Interviewer: What is the target here, and where does the binder sit on it? I have these two sequences to start from.
Target sequence: MKLDFPSGRRGSLVITVTILRAARKGMLKTHLISSVSLSCEQFNRYLGFLKAKGFVEGYGRLYKTTEKGLELISEFESSPLTRSVLTT
Starting nanobody, the first parent: QVQLVESGGGLVQAGGSLRLSCAASRRTGRIANMAWFRQAPGKEREFVAKILFLLDLPTYGDSVKGRFTISRDKGKNTVYLQMDSLKPEDTAVYYCAAEELRRGGGGYTYDVYWGQGTQVTVSS

This is the structural model for those sequences.
Amino acid sequence: MKLDFPSGRRGSLVITVTILRAARKGMLKTHLISSVSLSCEQFNRYLGFLKAKGFVEGYGRLYKTTEKGLELISEFESSPLTRSVLTT
Amino acid sequence: QVQLVESGGGLVQAGGSLRLSCAASRRTGRIANMAWFRQAPGKEREFVAKILFLLDLPTYGDSVKGRFTISRDKGKNTVYLQMDSLKPEDTAVYYCAAEELRRGGGGYTYDVYWGQGTQVTVSS
Repeated sequence: MKLDFPSGRRGSLVITVTILRAARKGMLKTHLISSVSLSCEQFNRYLGFLKAKGFVEGYGRLYKTTEKGLELISEFESSPLTRSVLTT
Repeated sequence: QVQLVESGGGLVQAGGSLRLSCAASRRTGRIANMAWFRQAPGKEREFVAKILFLLDLPTYGDSVKGRFTISRDKGKNTVYLQMDSLKPEDTAVYYCAAEELRRGGGGYTYDVYWGQGTQVTVSS
């Protein structure tokens, strides 16, 4: 999974979690794009990665965060070891 | 609970390489990430490297970027720290840490486990 994160200006992990939070109850792709400061091309790379890895799933035109995606959000927000990445 | 077994420490000359490994036993929850920290005598414990299992995403402390590489075996709760271009300043006890995720109620509980450490000594 070496390259798996799309490159990003605000850190790929922060962008990933932002998308997953926005999609928790199901959300249109166009609304997800507005939740981040990315081009459509960059956003499609994030969305493609998230779908392929099982963090988000599609239902018609909506995208919804999976249980695996919720675990990633929780790890980013609550994990003591993960917080060390964000502070230094 | 989660038990961590480190190996691979030792004595090496400056400029040399070592590879540390750490294996975690699986208990009731899932290992969410594993990390390496180090502590030299008289200093506080310093973050070295971490790998986030859900994303297979490594991160590094500033003092080791470009010289150390963390990796893991998928399907096993084992991580490795490849240490290249070693300096005397890298001399420390290296500790493996693992974070176990357990689901409870409407949220998650995280517990951190530490190994006993392995000595790395880099002679000049």

Designer: The target is an ArnR1-like winged helix-turn-helix domain protein from Candidatus Bathyarchaeota archaeon, a fold best known for binding DNA. Nobody has measured binding here: the structures and the effects we discuss all come from a structure prediction model. Numbering simply runs along each chain.

The site is a greasy patch with a charged rim. Target residues F5, L13, F49, F55, L72, L81 and V85 supply the grease; K53, K68, E71 and E75 supply the charge. In the starting model, the binder's CDR2 leucines L55 and L57 lie on the greasy part, N33 in CDR1 hydrogen-bonds to the target's E75, and E99 and Y110 in CDR3 reach the stretch from S78 to L81.

Interviewer: The first design makes two replacements, P58→H in CDR2 and V112→L in CDR3. What happens?

Designer: It is more likely to bind, by the model, so both carry forward into the parent. The contacts don't explain why. Neither P58 nor H58 holds a steady target contact, and V112, which packs against the target's P80 and L81, gives way to a leucine that only grazes L81.

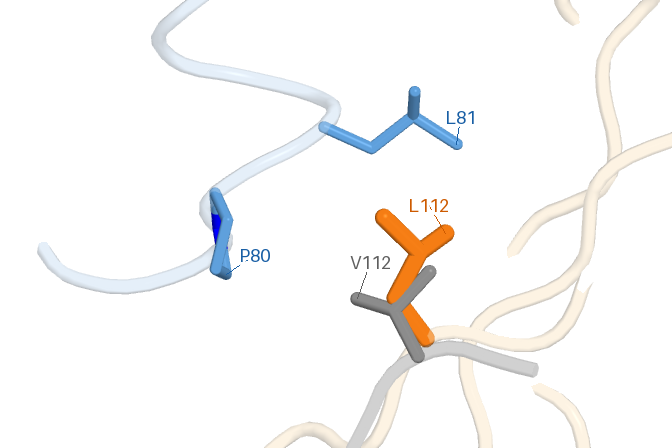
V112→L in close-up, with the old side chain gray, the new one orange, and the target's P80 and L81 blue. Here and below, any dashes link polar atoms that lie close in one sampled model; some don't hold up in repeat predictions, and the text doesn't count them.

Interviewer: Next come L52→N and L55→F, both in CDR2.

Designer: That design is much less likely to bind, by the model, and the parent stays. L52 rests on the target's L13 and E75, while L55 sits among F5, F49, F55 and L72. With both replaced, the model finds no dependable placement for the binder. Polar asparagine is probably a poor partner for L13, but the pair can't be separated here.

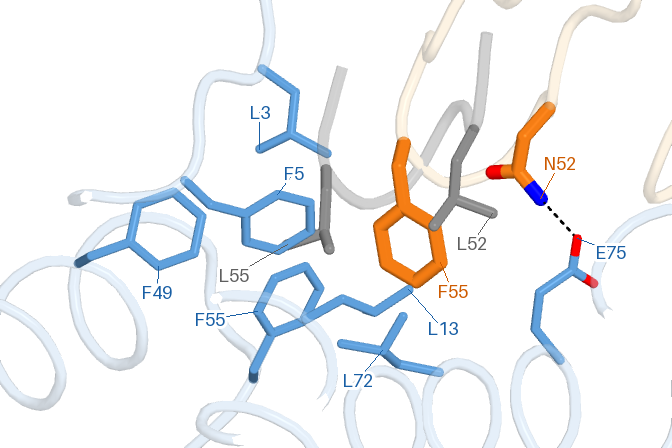
L52→N and L55→F in close-up, beside target residues including L13, F49, F55, L72 and E75.

Interviewer: What if L55→F is paired with N33→S in CDR1 instead?

Designer: Again, binding becomes much less likely in the model, and the parent is unchanged. N33 hydrogen-bonds to the target's E75. Serine is shorter and may not reach it, though no reliable pose emerges to check that against.

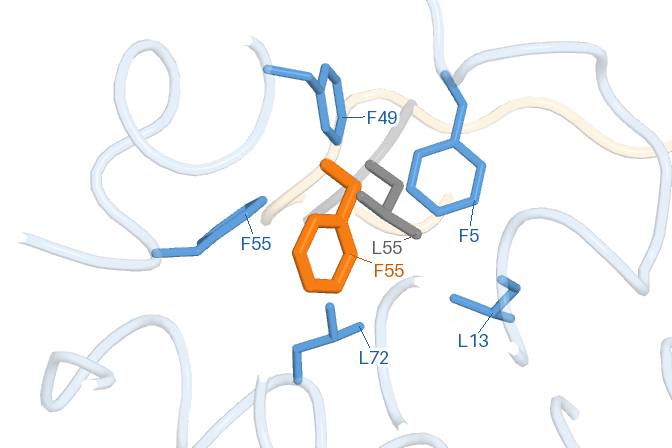
L55→F in close-up, beside the target's F5, L13, F49, F55 and L72.

Interviewer: Then L55→F deserves a design to itself.

Designer: Alone, it makes the binder less likely to bind, by the model, though the drop is smaller than in either pair. The parent keeps L55. The new ring still finds greasy company in the target's L13, F49, F55 and L72, and it adds S7, S12 and T16, but it loses F5. Nearby, the binder's L57 trades F5 for G8. Perhaps the larger side chain fits poorly in this pose.

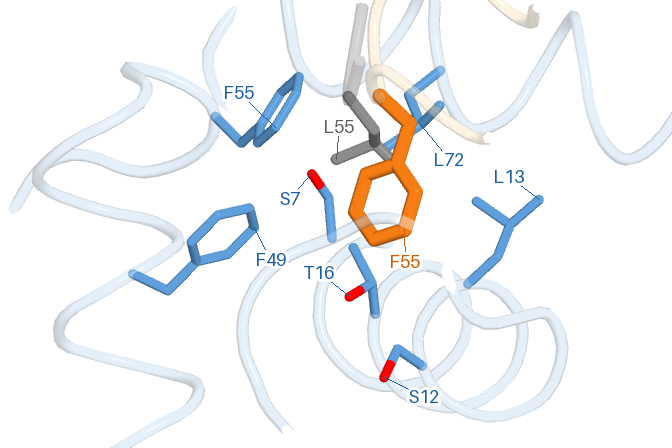
L55→F in close-up, with target residues including S7, L13, F49, F55 and L72.

Interviewer: The following design combines A32→Y in CDR1 with L52→A in CDR2.

Designer: The model rates it less likely to bind, so neither is kept. Y32 gains a hydrogen bond to the target's E71 and packs against it, where A32 merely brushes E75. A52, however, gives up L13 and keeps only a light touch on E75. Lost greasy contact from the smaller side chain may outweigh the gain, but the two effects aren't isolated.

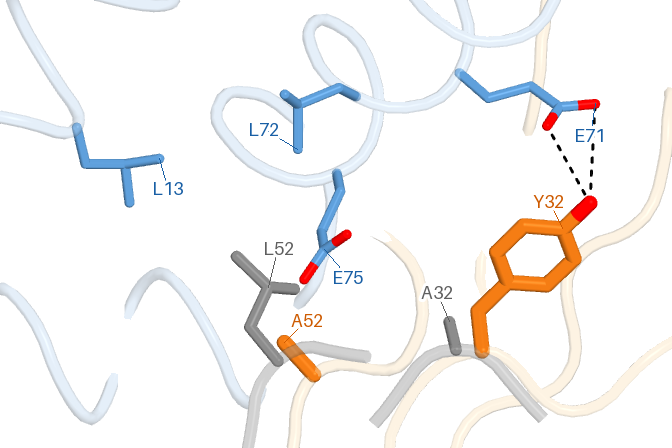
A32→Y and L52→A in close-up, beside the target's L13, E71, L72 and E75.

Interviewer: Now position 52 goes the other way in size, with L52→W, alongside L112→Y in CDR3.

Designer: This one is much less likely to bind, by the model, and the parent holds. L52 packs on L13 and E75 of the target, and L112 lightly touches L81. Both newcomers are bulky, which may be more than the interface can take; the model offers no trustworthy pose.

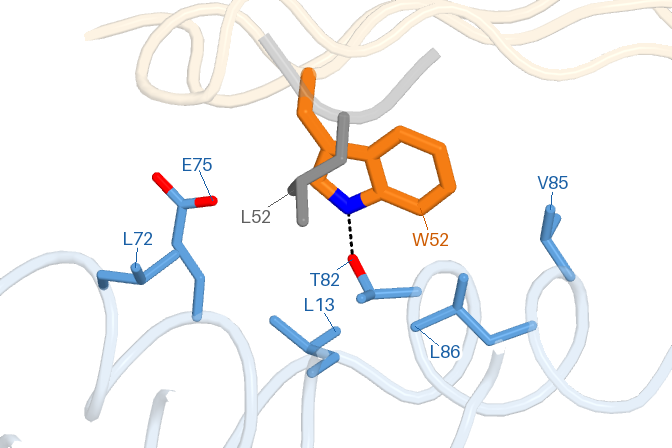
L52→W in close-up, near target residues including L13, L72, E75 and V85.

Interviewer: L55→F returns, this time with L101→R in CDR3.

Designer: Here the model makes binding more likely, and both replacements enter the parent. The binder shifts on the target. F55 of the binder now packs on the target's F55, K68, E71, L72 and E75, and its backbone hydrogen-bonds to K53. L57 reaches D4 and F49. In exchange, R30 loses its salt bridge with E71, and R101 makes no steady contact where L101 packed on E71. Since L55→F alone does worse, phenylalanine's value seems to depend on its setting. L101→R is never tested alone, so its share is unknown.

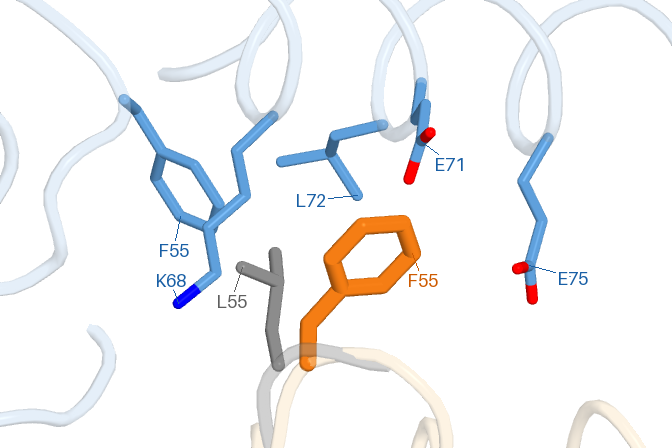
L55→F, with the old binder laid onto the new pose, beside the target's F55, K68, E71, L72 and E75.

Interviewer: From that parent, the next design takes T59→L in CDR2 and L112→D in CDR3.

Designer: It is more likely to bind, by the model, and becomes the parent. T59 packs on the target's F5, and its side chain hydrogen-bonds to the backbone of G8, R9 and R10. L59 gives up those bonds and packs on F5 and L13, a greasy match that may be worth more. D112 touches nothing steadily, whereas L112 packs on L81. The pair leaves open which replacement helps.

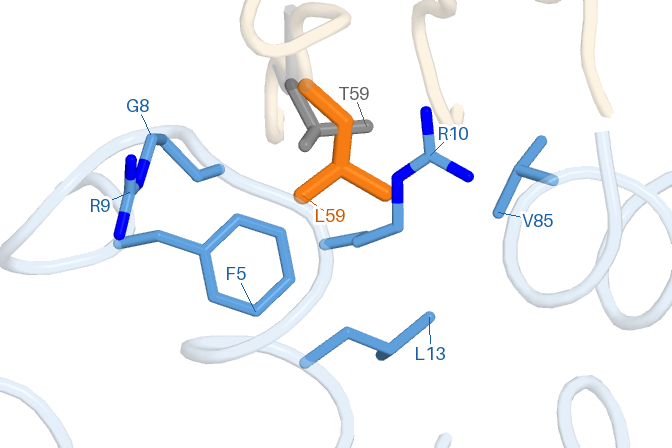
T59→L in close-up, with target residues including F5, G8, R9, R10 and L13.

Interviewer: Next, N33→S comes back, joined by L57→F in CDR2.

Designer: Binding is much less likely in the model, and the parent remains. L57 is surrounded by the target's D4, F5, F49, K53 and F55, so a larger ring could be crowded there. N33 also gives up its place beside E75. No reliable pose survives, and the blame can't be divided.

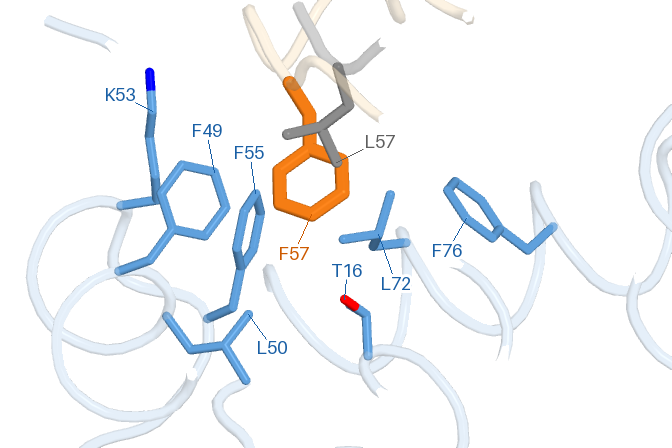
L57→F in close-up, beside target residues including F49, K53, F55 and L72.

Interviewer: And L57→K, on its own?

Designer: Much less likely to bind, by the model, and this time a single replacement is responsible. The parent keeps L57. Lysine brings a positive charge into a greasy setting of F5, F49 and F55, close to the target's own K53, which probably suits it badly. The model no longer places the binder with any certainty.

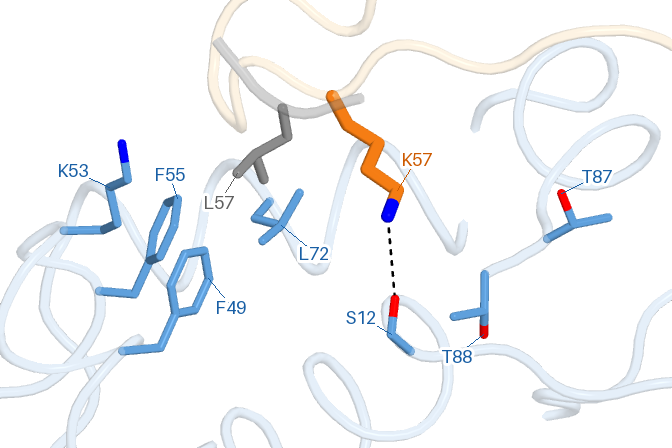
L57→K in close-up, beside target residues including F49, K53, F55 and L72.

Interviewer: The next design shrinks two side chains, with A32→G and F55→A.

Designer: The model makes it much less likely to bind, and both are dropped. A32 only skims the target's E75, but F55 packs on F55, E71, L72 and E75. Alanine removes that whole ring, a likely reason for the loss, although A32→G may contribute.

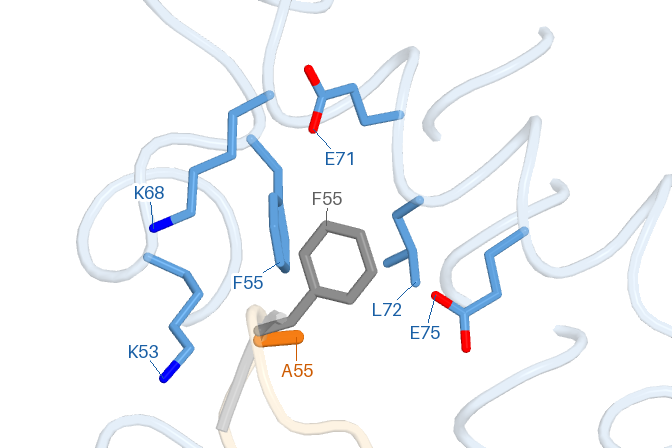
F55→A, with the variant laid onto the earlier design's pose, beside the target's K53, F55, E71, L72 and E75.

Interviewer: What about keeping a ring, with F55→Y, plus K50→R in CDR2?

Designer: That too is much less likely to bind, by the model, and the parent stands. K50 packs on the target's T82 and V85. Both replacements are conservative: tyrosine adds only a hydroxyl, and arginine keeps the positive charge. The contacts don't explain so large a drop.

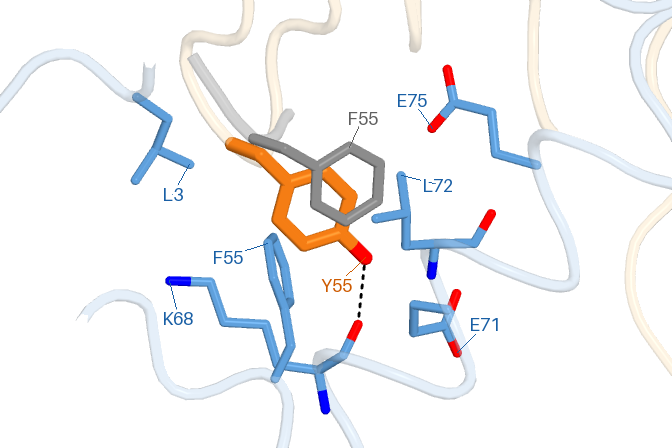
F55→Y in close-up, beside target residues including F55, K68, E71, L72 and E75.

Interviewer: Then F55→M with L59→S.

Designer: Much less likely to bind, in the model's view, so the parent is unchanged. Methionine stays greasy but lacks the ring. Serine is small and polar where L59 packs on F5 and L13, so it probably fits poorly. Which one does more harm is unresolved.

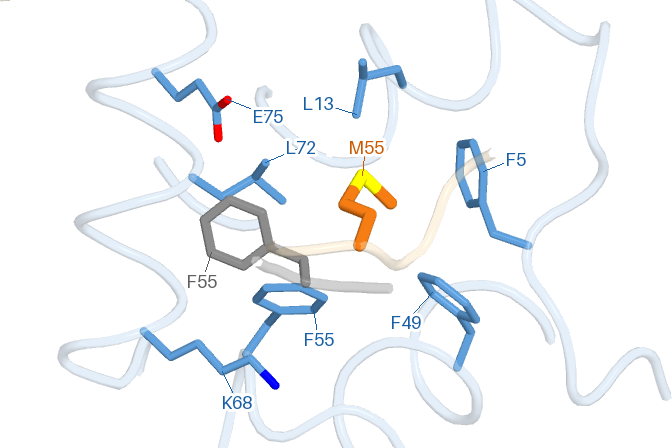
F55→M in close-up, beside target residues including F5, L13, F49, F55 and L72.

Interviewer: Now A32→F, with Y110→H in CDR3.

Designer: The model again predicts much less likely binding, and neither replacement is kept. Y110 packs on the target's E75, S78 and S79, and histidine's smaller ring may cover them less well. F32 is far bulkier than the alanine it replaces, so it could equally be at fault.

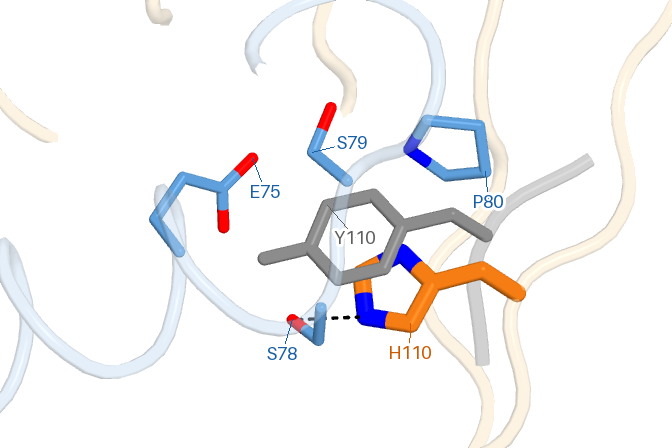
Y110→H in close-up, beside the target's E75, S78, S79 and P80.

Interviewer: D112→L puts the leucine back at 112, with nothing else altered.

Designer: This design is more likely to bind, by the model, and it becomes the parent. D112 has no steady contact, while L112 packs on the target's L81, a sensible greasy pairing. The binder's F55 also regains K68, though W114 lets go of L81. The result hints that T59→L, not L112→D, brings the earlier pair's gain.

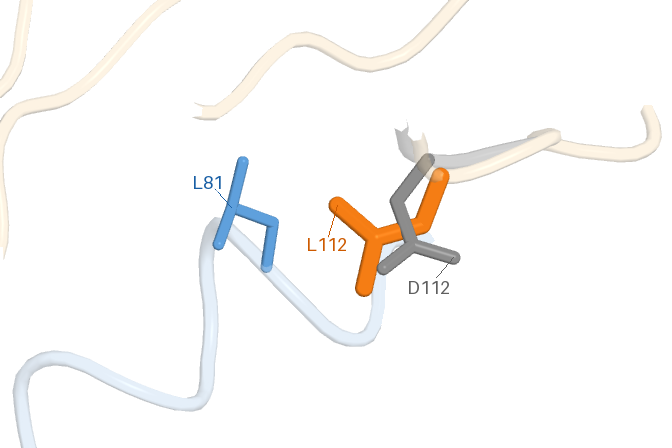
D112→L in close-up, beside the target's L81.

Interviewer: Next are A32→N and L57→I.

Designer: Binding becomes much less likely, by the model, and the parent keeps A32 and L57. N32 brushes E75 just as A32 does. I57 holds only F55 and L72 of the target, losing D4, F5, F49 and K53, so isoleucine's different shape may not fill the same space. The backbone hydrogen bonds from F55 to K53 and from H58 to D4 disappear as well.

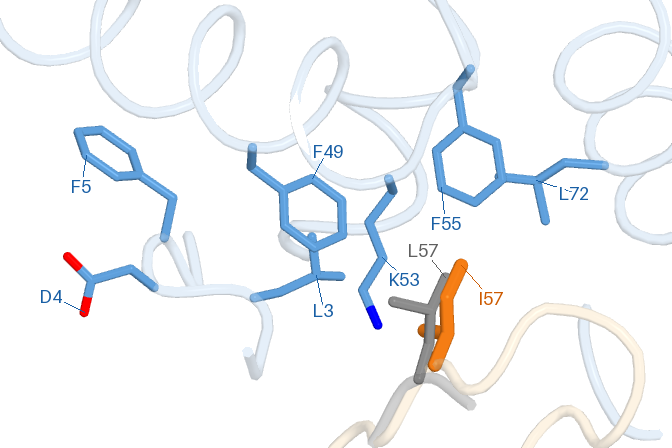
L57→I in close-up, beside target residues including D4, F5, F49, K53, F55 and L72.

Interviewer: And L59→P alone?

Designer: It is less likely to bind, by the model, so L59 stays. P59 still packs on the target's F5 but loses R9 and L13, perhaps because proline is smaller. N33 loses its hydrogen bond to T82, while K50 gains one there.

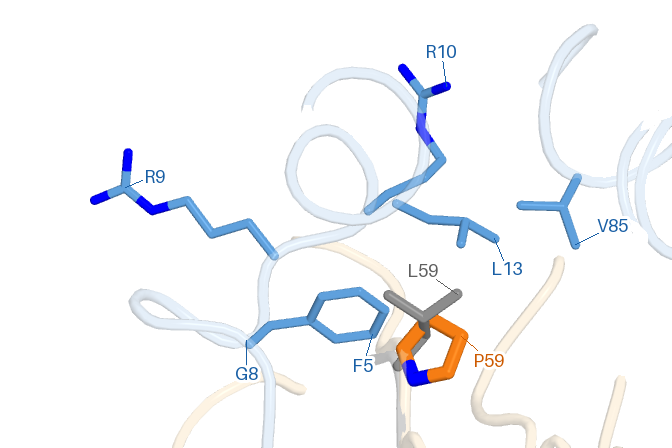
L59→P in close-up, beside target residues including F5, R9, R10 and L13.

Interviewer: So which design stands as the best?

Designer: The parent from D112→L. It differs from the start by L55→F, P58→H, T59→L, L101→R and V112→L, and the model makes it much more likely to bind than the starting nanobody.
Best design: QVQLVESGGGLVQAGGSLRLSCAASRRTGRIANMAWFRQAPGKEREFVAKILFLFDLHLYGDSVKGRFTISRDKGKNTVYLQMDSLKPEDTAVYYCAAEERRRGGGGYTYDLYWGQGTQVTVSS

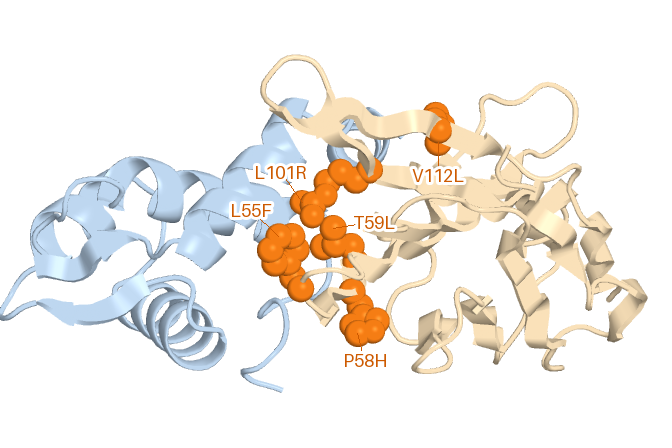
The whole complex, with the target pale blue, the binder pale orange, and the side chains that differ from the start as orange spheres.

Interviewer: What, then, does this target want from a binder?

Designer: The predictions favor greasy side chains of the right shape in CDR2. Position 57 wants leucine, amid the target's F5, F49 and F55: lysine fails alone, and phenylalanine and isoleucine fail in pairs. Position 59 also favors leucine, against F5 and L13. Proline is worse by itself, and serine does badly in a pair.

Position 55 favors phenylalanine, but only in the shifted pose; in the original one, leucine does better. Alanine, tyrosine and methionine all fail there, each alongside another replacement. Position 52 is best left as leucine, since asparagine, alanine and tryptophan all appear in losing pairs.

In CDR3, leucine at 112 suits L81 better than aspartate does. E99 and Y110 are worth keeping: the first hydrogen-bonds to S79 and the backbone of L81, and the second packs on E75, S78 and S79. In CDR1, N33 hydrogen-bonds to E75 and T82, and both designs with serine there do much worse, though never with serine alone. Alanine at 32 is the safe choice on similar, paired evidence.

H58 hydrogen-bonds to D4 in the best design, while R101 has no steady contact to account for its place. Above all, avoid putting charge at 57 or trimming the side chains that cover the greasy patch, and judge a replacement in its setting, because L55→F loses in one and belongs to a winning pair in another.